# A nanobody against a Chloroflexota nucleotidyltransferase domain

The surface this nanobody covers is formed by an N-terminal helix and a C-terminal strand of its target, a nucleotidyltransferase domain-containing protein from Chloroflexota. All structures here were predicted, and effects on binding were computed from them rather than measured.

Target: MSAAQKQGVSADTLNKIVEKLVALASPSKIILFGSNARGEATPRSDLDILVIERELTTQHAEALRLGRALRHFMLPIDLVVVSETQFNRYRQVPGTVYYNSQKEGRVLYAQ

Starting nanobody: QVQLQESGGGLVQPGGSLRLSCAASGRTFSRGVMGWFRQAPGKGREFVASINWDGSETDYTDSVKGRFTISRDNAKNTMYLQMNNLKPEDTATYYCARSNMGLLNRKESVYNHWGQGTQVTVSS

Structure prediction before any mutation:
């Protein structure tokens, strides 16, 4: 049982969010990170989600596109969108979101 | 692609035990939910057990709780189903399956990779 499930975000809701992201971005992996992944989330906590795409040309524009598509869930979703190359390059570098998400994140989807 | 192959099925007497194995090819084995389903002749395929990617969460259909144990060894890319106290109603073809989703789920439709099946027959 994830902390997000325990604090109000159900597994069903997370699965629906993941299904929407998969349909829009065809990601290679989606990772829940931050306080929800650590079991420390409150109802006011952001739902921190890392979306890893095989290829990505404009990180900011992609994050906005996906964020707009998730608005109807009415949740404070914080998306970080990166390429596989960037994730793989920095996943072993302490202090990065990539390292922390690999270390303490919960994988919600993986091709 | 992920390829799945079951083994360990066979004929066993009631009360006996079997261990099923599901070998997966590729590195993606360690990243998805794995499950066991079974199908008796003339019936639909039903959920048996599931396990998340690191083995920290498991789920079982009620009729096998306490008798079956799902496990995985990600170093060997293999999932197991230990079946104890087997009963005639456990007779079925057992299929391993994998989903790209990270949360446990009993729905057959969420699993998108399937093995060929291994026969388990429980008969005196």
């Amino acid at each position: 049982m994830s902390a997000a499930q325990k604090q109000g975000v159900s597994a069903d809701t997370l699965n629906k969010i993941v299904e929407k992201l998969v349909a829009l971005a065809s990601p290679s992996k989606i990772i829940l990170f931050g306080s929800n992944a650590r079991g420390e989330a409150t109802p006011r906590s952001d739902l921190d989600i890392l979306v890893i795409e095989r290829e990505l040309t404009t990180q900011h524009a992609e994050a906005l596109r996906l964020g707009r598509a998730l608005r109807h869930f009415m949740l404070p979703i914080d998306l970080v969108v990166v390429s596989e190359t960037q994730f793989n390059r920095y996943r072993q570098v302490p202090g990065t979101v990539y390292y922390n998400s690999q270390k303490e994140g919960r994988v919600l989807y993986a091709q | 692609q992920v390829q799945l192959q079951e083994s360990g099925g066979g004929l066993v007497q009631p009360g006996g035990s079997l261990r099923l194995s599901c070998a997966a090819s590729g590195r993606t084995f360690s990243r998805g939910v794995m499950g066991w389903f079974r199908q008796a002749p003339g019936k639909g395929r039903e959920f048996v057990a599931s396990i998340n990617w690191d083995g920290s969460e498991t789920d079982y259909t009620d009729s096998v709780k306490g008798r079956f144990t799902i496990s995985r060894d990600n170093a060997k890319n293999t999932m197991y189903l230990q079946m104890n106290n087997l009963k005639p109603e456990d007779t079925a073809t057992y299929y391993c399956a994998r989903s790209n989703m990270g949360l446990l789920n009993r729905k057959e439709s969420v699993y998108n990779h399937w093995g060929q099946g291994t026969q388990v027959t429980v008969s005196s």

Numbering is sequential along each chain, rather than by an antibody scheme. At the outset, binder CDR3 residues 100 to 103 lay across the helix and strand, and Glu57 in CDR2 formed a salt bridge with target Arg106. Every mutation was made in the binder, starting from the best design so far, the baseline.

## Trial 1: Met101Phe

Met101 rested on target Asn15 and Val18 in the helix. In a word, the prediction for Met101Phe was "better", and it became the baseline. The phenylalanine met target Val18, Glu19 and Tyr109, although binder Leu103 lost touch with target Ala11. The ring probably helped by spanning helix and strand.

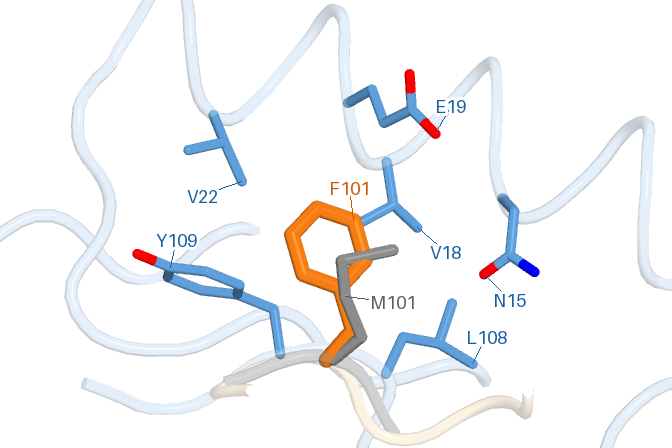
Met101Phe near target Val18, Glu19 and Tyr109, with the old side chain gray, the new one orange and target residues blue. Throughout, dashed lines are the polar contacts of just the one model drawn; a bond that most other predictions lack is treated as absent in the text.

## Trial 2: Asn100Arg + Gly102Ala

Asn100 lay against target Tyr109 and Ala110, and binder residues 100 and 102 made main-chain hydrogen bonds to target Ala110 and Leu108, respectively. The double mutant fell far below the baseline in predicted binding. It could not be placed reliably on the target, and neither mutation can be singled out.

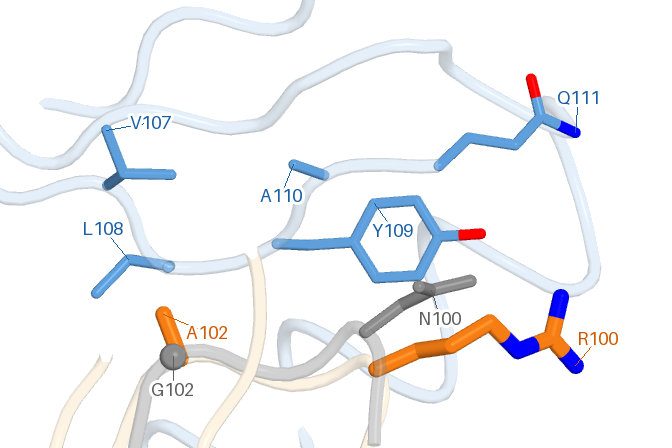
Asn100Arg + Gly102Ala beside target Leu108, Tyr109 and Ala110.

## Trial 3: Leu103Phe + Val110Ile

Leu103 sat among target Leu14, Asn15, Arg106 and Leu108, while binder Val110 touched target Glu19. This variant was modelled as a much poorer binder, with no trustworthy placement. Both side chains grew, so crowding at either site is plausible.

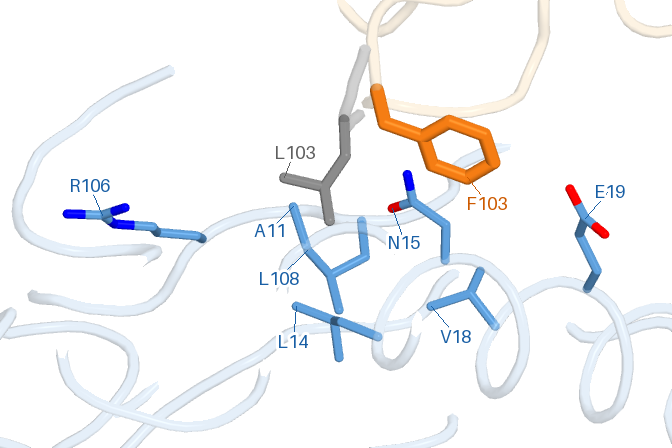
Leu103Phe among target Leu14, Asn15, Arg106 and Leu108.

## Trial 4: Ser30Asn + Trp53Gly

Neither Ser30 in CDR1 nor Trp53 in CDR2 touched the target consistently. The variant was expected to bind more tightly, and both mutations were carried forward. The new residues also stayed off the target, so direct contacts do not explain the gain.

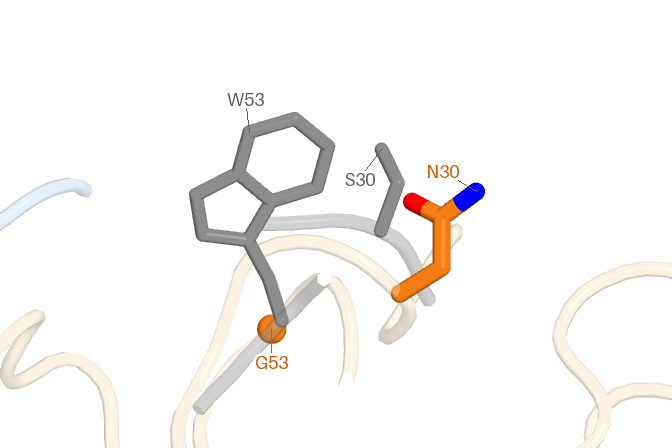
Ser30Asn + Trp53Gly, with no target residue near enough to draw.

## Trial 5: Asn100Val

Asn100 still adjoined target Tyr109 and Ala110, bonding to the latter through its backbone. Valine was predicted to reduce affinity sharply. No dependable complex emerged, leaving the cause unclear, but the side chain evidently mattered even at a position held by a main-chain bond.

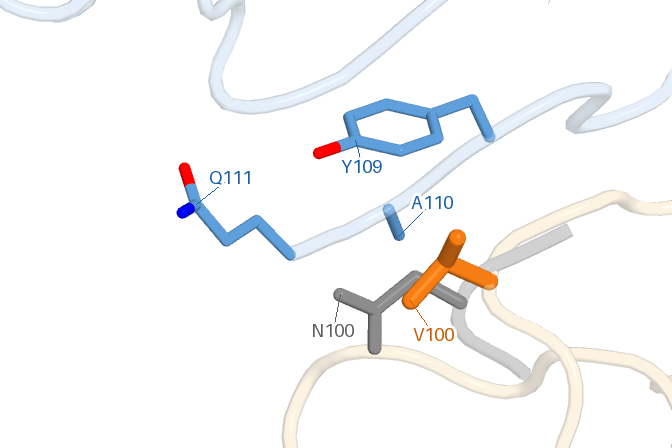
Asn100Val beside target Tyr109, Ala110 and Gln111.

## Trial 6: Gly102Leu

Gly102 offered only its backbone hydrogen bond to target Leu108. Leucine favored complex formation in the prediction and joined the baseline. It kept that bond and lay over target Val107, Leu108 and Tyr109, probably burying nonpolar strand surface that glycine had left uncovered.

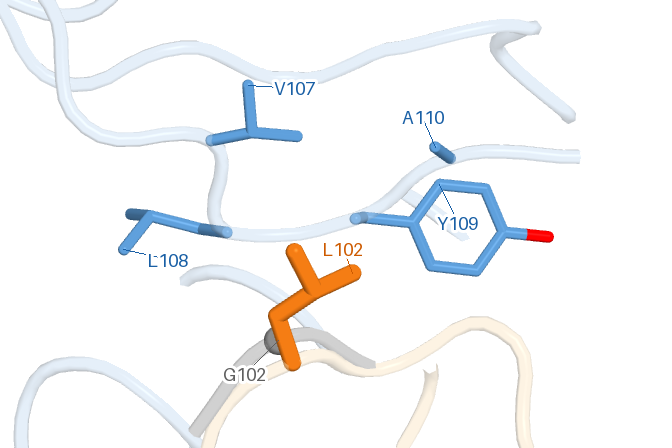
Gly102Leu against target Val107, Leu108 and Tyr109.

## Trial 7: Phe101Tyr

Phe101 now contacted target Val18, Glu19, Val22 and Tyr109. The computed verdict on Phe101Tyr was "worse". Tyrosine had the same neighbors, so the contacts give no explanation. Its hydroxyl may have been costly to bury beside the valines.

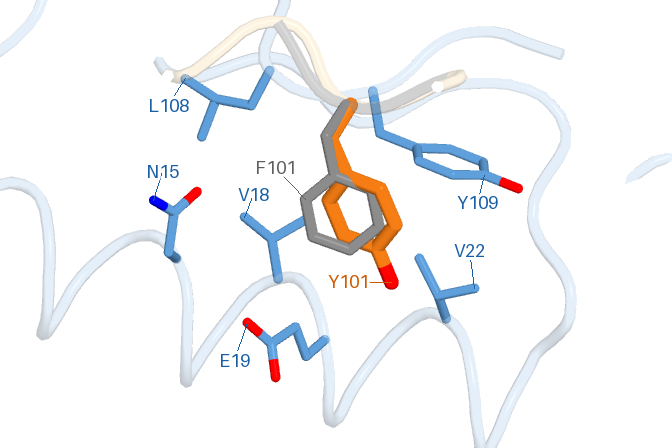
Phe101Tyr near target Val18, Glu19, Val22 and Tyr109.

## Trial 8: Phe101Met + Leu104Pro

Phe101 bridged helix and strand, and Leu104 made a backbone hydrogen bond to target Asn15. The binder carrying this pair greatly underperformed the baseline in the model. Proline kept the bond. Methionine touched target Asn15, Val18 and Tyr109 but not Glu19 or Val22, and binder Asn105 left target Asn15. Losing the ring probably contributed, given trial 1, though proline may also have strained the loop.

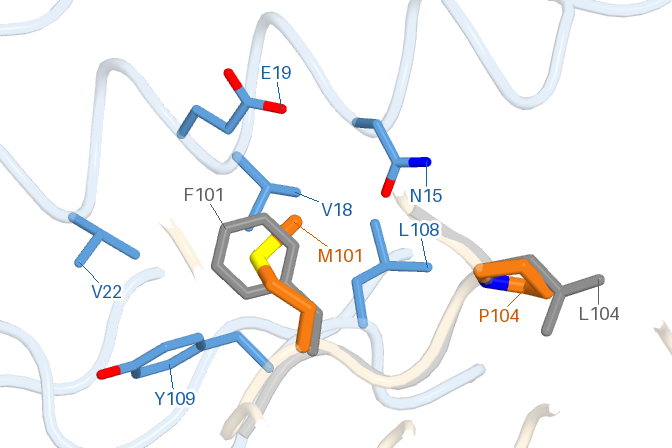
Phe101Met + Leu104Pro near target Asn15, Val18 and Tyr109.

## Trial 9: Asn100Tyr + Leu102Trp

Asn100 contacted target residues 109 to 111, and Leu102 covered target residues 107 to 109. The variant was predicted to be about as good a binder as the baseline, which stood. Both backbone bonds survived, tryptophan also reached target Ala110, and binder Asn105 gained a hydrogen bond to target Asn15. The strand seemed to have room for large rings, without net benefit.

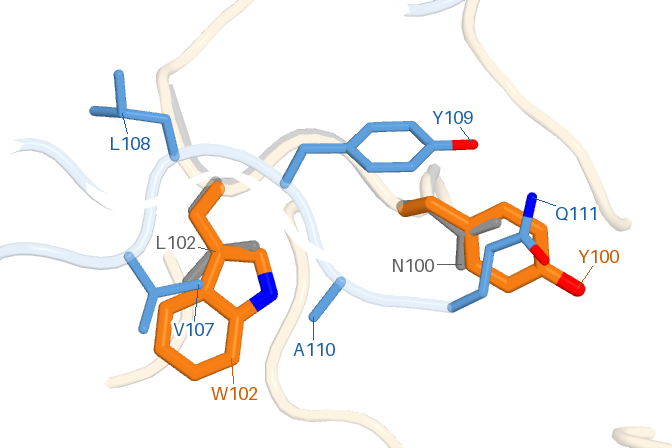
Asn100Tyr + Leu102Trp along target Val107 to Gln111.

## Trial 10: Phe101Tyr + Leu103Glu

Phe101 lay by the target's helix valines, and Leu103 against target Leu14, Asn15 and Leu108. This variant was expected to bind far less tightly. Tyrosine kept the ring's contacts. Glutamate formed a salt bridge with target Arg106 and still touched Leu108, but gave up Leu14 and Asn15, and binder Asn105 also lost target Asn15. Since tyrosine alone had cost less, the charge probably suited this nonpolar site poorly.

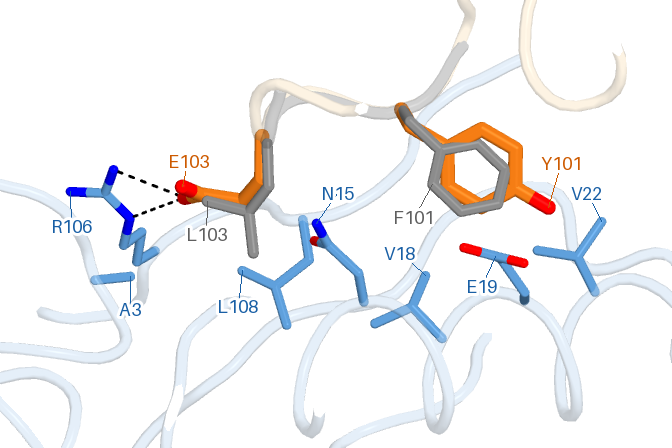
Phe101Tyr + Leu103Glu near target Val18, Arg106 and Leu108.

## Trial 11: Asn30Gln + Phe101His

Asn30 had no persistent partner, whereas Phe101 met target Val18, Glu19, Val22 and Tyr109. Together the mutations were predicted to lower affinity greatly. Glutamine stayed clear of the target, and histidine no longer reached Val22. The smaller, more polar ring is the likelier cause, though it was not tested alone.

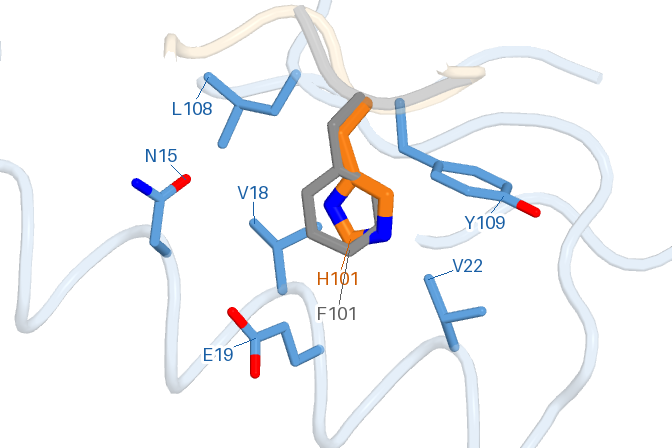
Phe101His near target Val18, Glu19 and Tyr109.

## Trial 12: Leu104Thr + Lys107Tyr

Leu104 bonded through its backbone to target Asn15, and binder Lys107 formed a salt bridge with target Glu19. The pair strongly disfavored the modelled complex. Threonine retained the bond, but tyrosine only grazed target Lys16. Losing the charge pair may have mattered, even though binder Glu57 gained one with target Arg106.

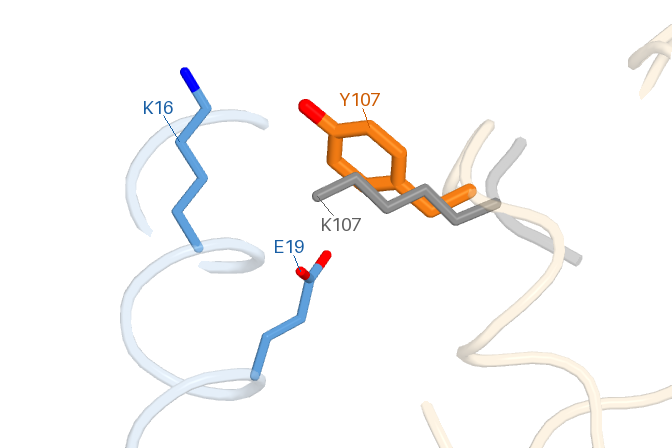
Lys107Tyr near target Lys16 and Glu19.

## Trial 13: Leu103Tyr + Asn105Thr

Leu103 contacted target Leu14, Asn15 and Leu108, while Asn105 touched target Asn15 and hydrogen-bonded to Glu19. The prediction came out far worse. Tyrosine left both leucines, touching target Asn15 and bonding to Glu19, and threonine made no lasting contact. Binder residues 104, 107 and 110 lost helix contacts too, suggesting that the loop had shifted.

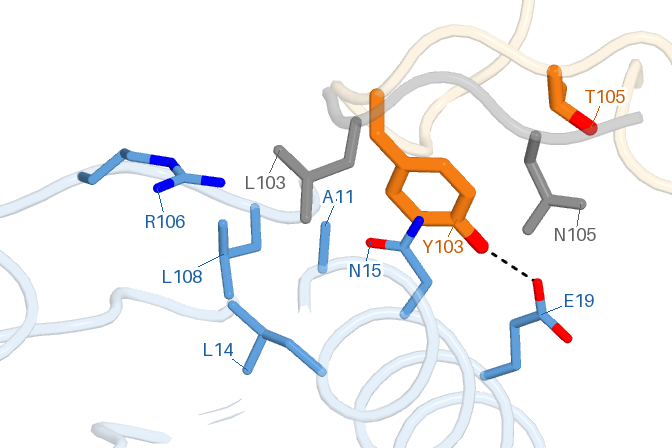
Leu103Tyr + Asn105Thr near target Leu14, Asn15, Glu19 and Leu108.

## Trial 14: Asn30Arg

Asn30 lay outside the interface. With arginine there, the binder roughly matched the baseline in predicted binding, and the mutation was not kept. Arginine found no regular partner either, which probably explains the indifference.

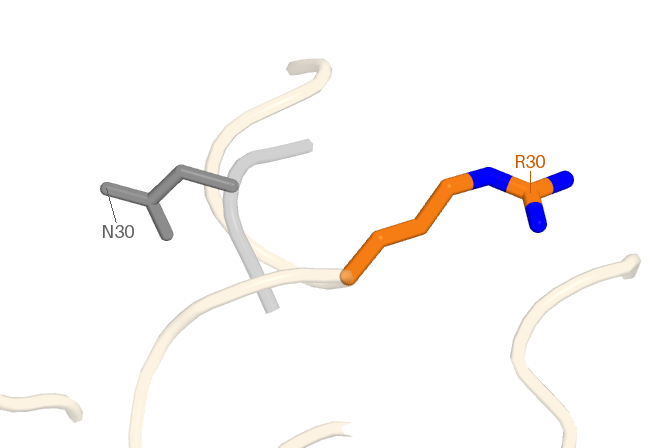
Asn30Arg, with the old binder superposed on the new pose and no target residue near enough to draw.

## Trial 15: Leu103Ile

Leu103 nestled against target Leu14, Asn15 and Leu108. The isoleucine variant was modelled as an essentially equal binder, so leucine stayed. Isoleucine kept the same partners, and binder Asn105 added a hydrogen bond to target Asn15. Aliphatic bulk apparently mattered more than where the side chain branched.

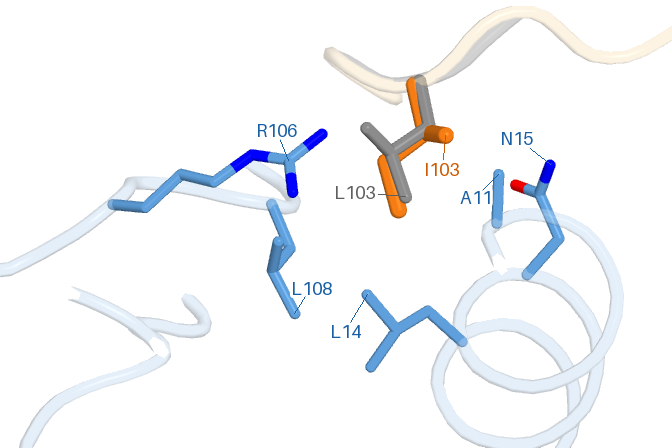
Leu103Ile against target Leu14, Asn15 and Leu108.

## Trial 16: Val33Ile + Asn105Tyr

Val33 in CDR1 stood apart from the target, while Asn105 touched target Asn15 and bonded to Glu19. The variant was expected to bind more tightly and became the baseline. Isoleucine remained out of contact, but tyrosine lay across both helix residues and kept the bond. Binder Phe101 gained contact with target Asn15, and Leu103 traded packing there for a backbone hydrogen bond. Broader helix coverage is a plausible reason, although an indirect effect of isoleucine cannot be excluded.

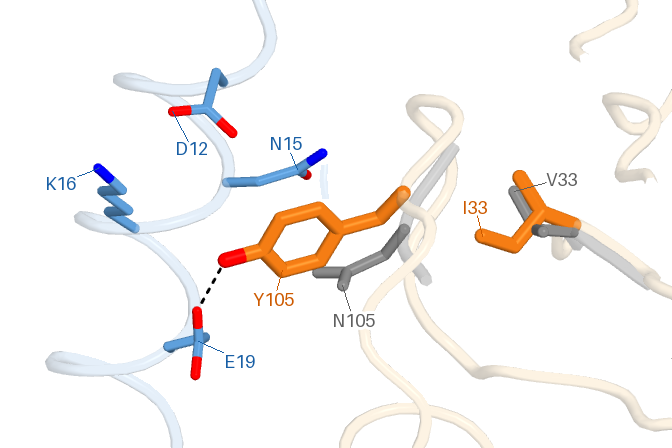
Val33Ile + Asn105Tyr, with target Asp12, Asn15, Lys16 and Glu19.

## Trial 17: Asn30Ser + Leu103Ser

Asn30 now brushed target Ala110 and Gln111. Leu103 contacted target Ala11, Leu14 and Leu108 and bonded to Asn15. The mutations were predicted to weaken binding severely. Ser30 lost touch with the target, and Ser103 only skimmed Asn15 and Leu108, probably leaving the hydrophobic site underfilled.

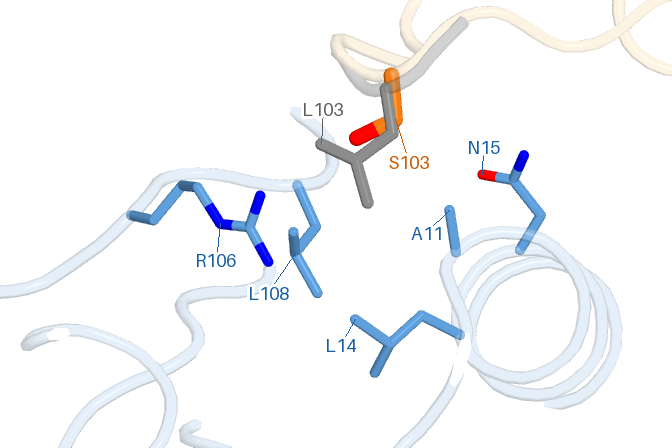
Leu103Ser near target Ala11, Leu14, Asn15 and Leu108.

## Trial 18: Asn100Lys + Tyr105Asn

Asn100 adjoined target Tyr109 and Ala110, and Tyr105 covered target Asn15 and Glu19. This pair heavily disfavored complex formation in the prediction. Lysine kept the backbone bond but exchanged packing against target Ala110 for Gln111. Asparagine still bonded to target Glu19, while binder Phe101 and Leu103 lost helix contacts. Either mutation could have contributed.

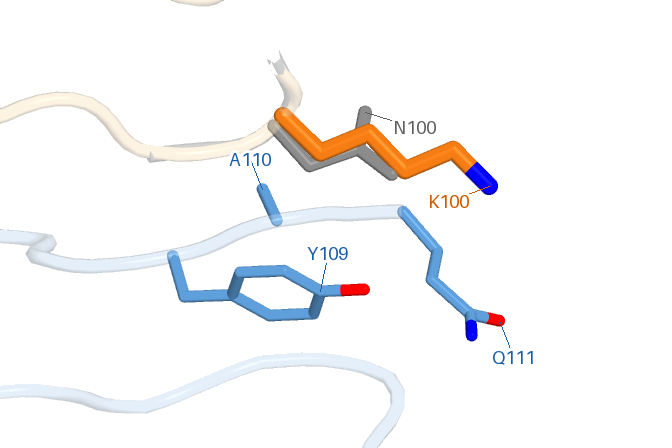
Asn100Lys beside target Tyr109, Ala110 and Gln111.

## Trial 19: Phe101Leu

Phe101 contacted target Asn15, Val18, Glu19 and Tyr109. For Phe101Leu, the computed verdict was "much worse". Leucine retained only Asn15 and Val18, and a new contact between binder Tyr105 and target Asp12 did not compensate. Hydrophobicity without the ring's reach seemed insufficient.

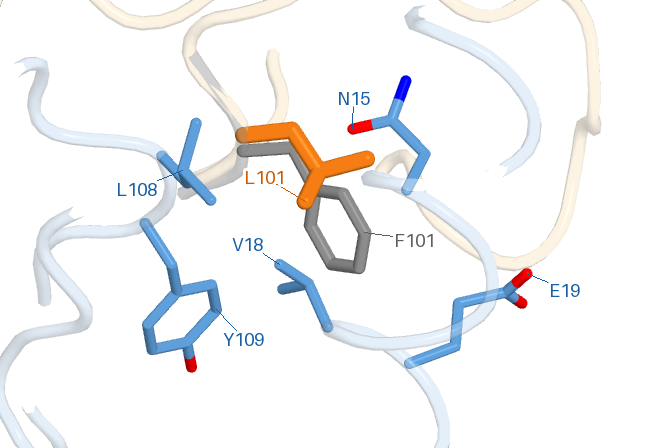
Phe101Leu near target Asn15, Val18, Glu19 and Tyr109.

## The final design

The best design came from trial 16 and carried Ser30Asn + Val33Ile + Trp53Gly + Met101Phe + Gly102Leu + Asn105Tyr. Its interface was modelled with confidence, and its predicted binding far exceeded the starting nanobody's, although binder Arg31 sat near the like-charged target Lys29.

Final nanobody: QVQLQESGGGLVQPGGSLRLSCAASGRTFNRGIMGWFRQAPGKGREFVASINGDGSETDYTDSVKGRFTISRDNAKNTMYLQMNNLKPEDTATYYCARSNFLLLYRKESVYNHWGQGTQVTVSS

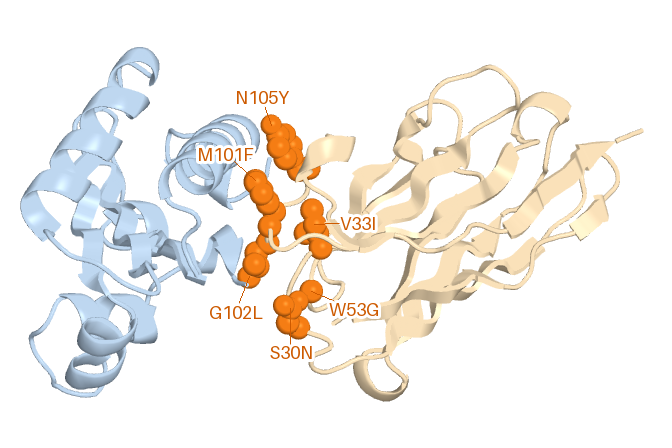
The final complex, with the target pale blue, the binder pale orange and side chains differing from the start as orange spheres.

## What this target wants

The predictions favor a CDR3 that pairs with the target's strand through the backbones of binder residues 100 and 102 while covering the helix. At binder position 101 they favor phenylalanine, reaching from target Val18 to Tyr109. Position 102 benefits from a sizeable hydrophobe, and 103 suits leucine or isoleucine against target Leu14 and Leu108. Asparagine is the safest choice at 100, though tyrosine was tolerated alongside Trp102. Around target Asn15 and Glu19, the favored design uses the backbones of binder residues 103 and 104, Tyr105 and the Lys107 salt bridge.

The predictions argue against valine at 100 and smaller or more polar side chains at 101. On the weaker evidence of paired mutations, they also discourage basic residues at 100, aromatic, acidic or small polar ones at 103, and giving up the charge at 107.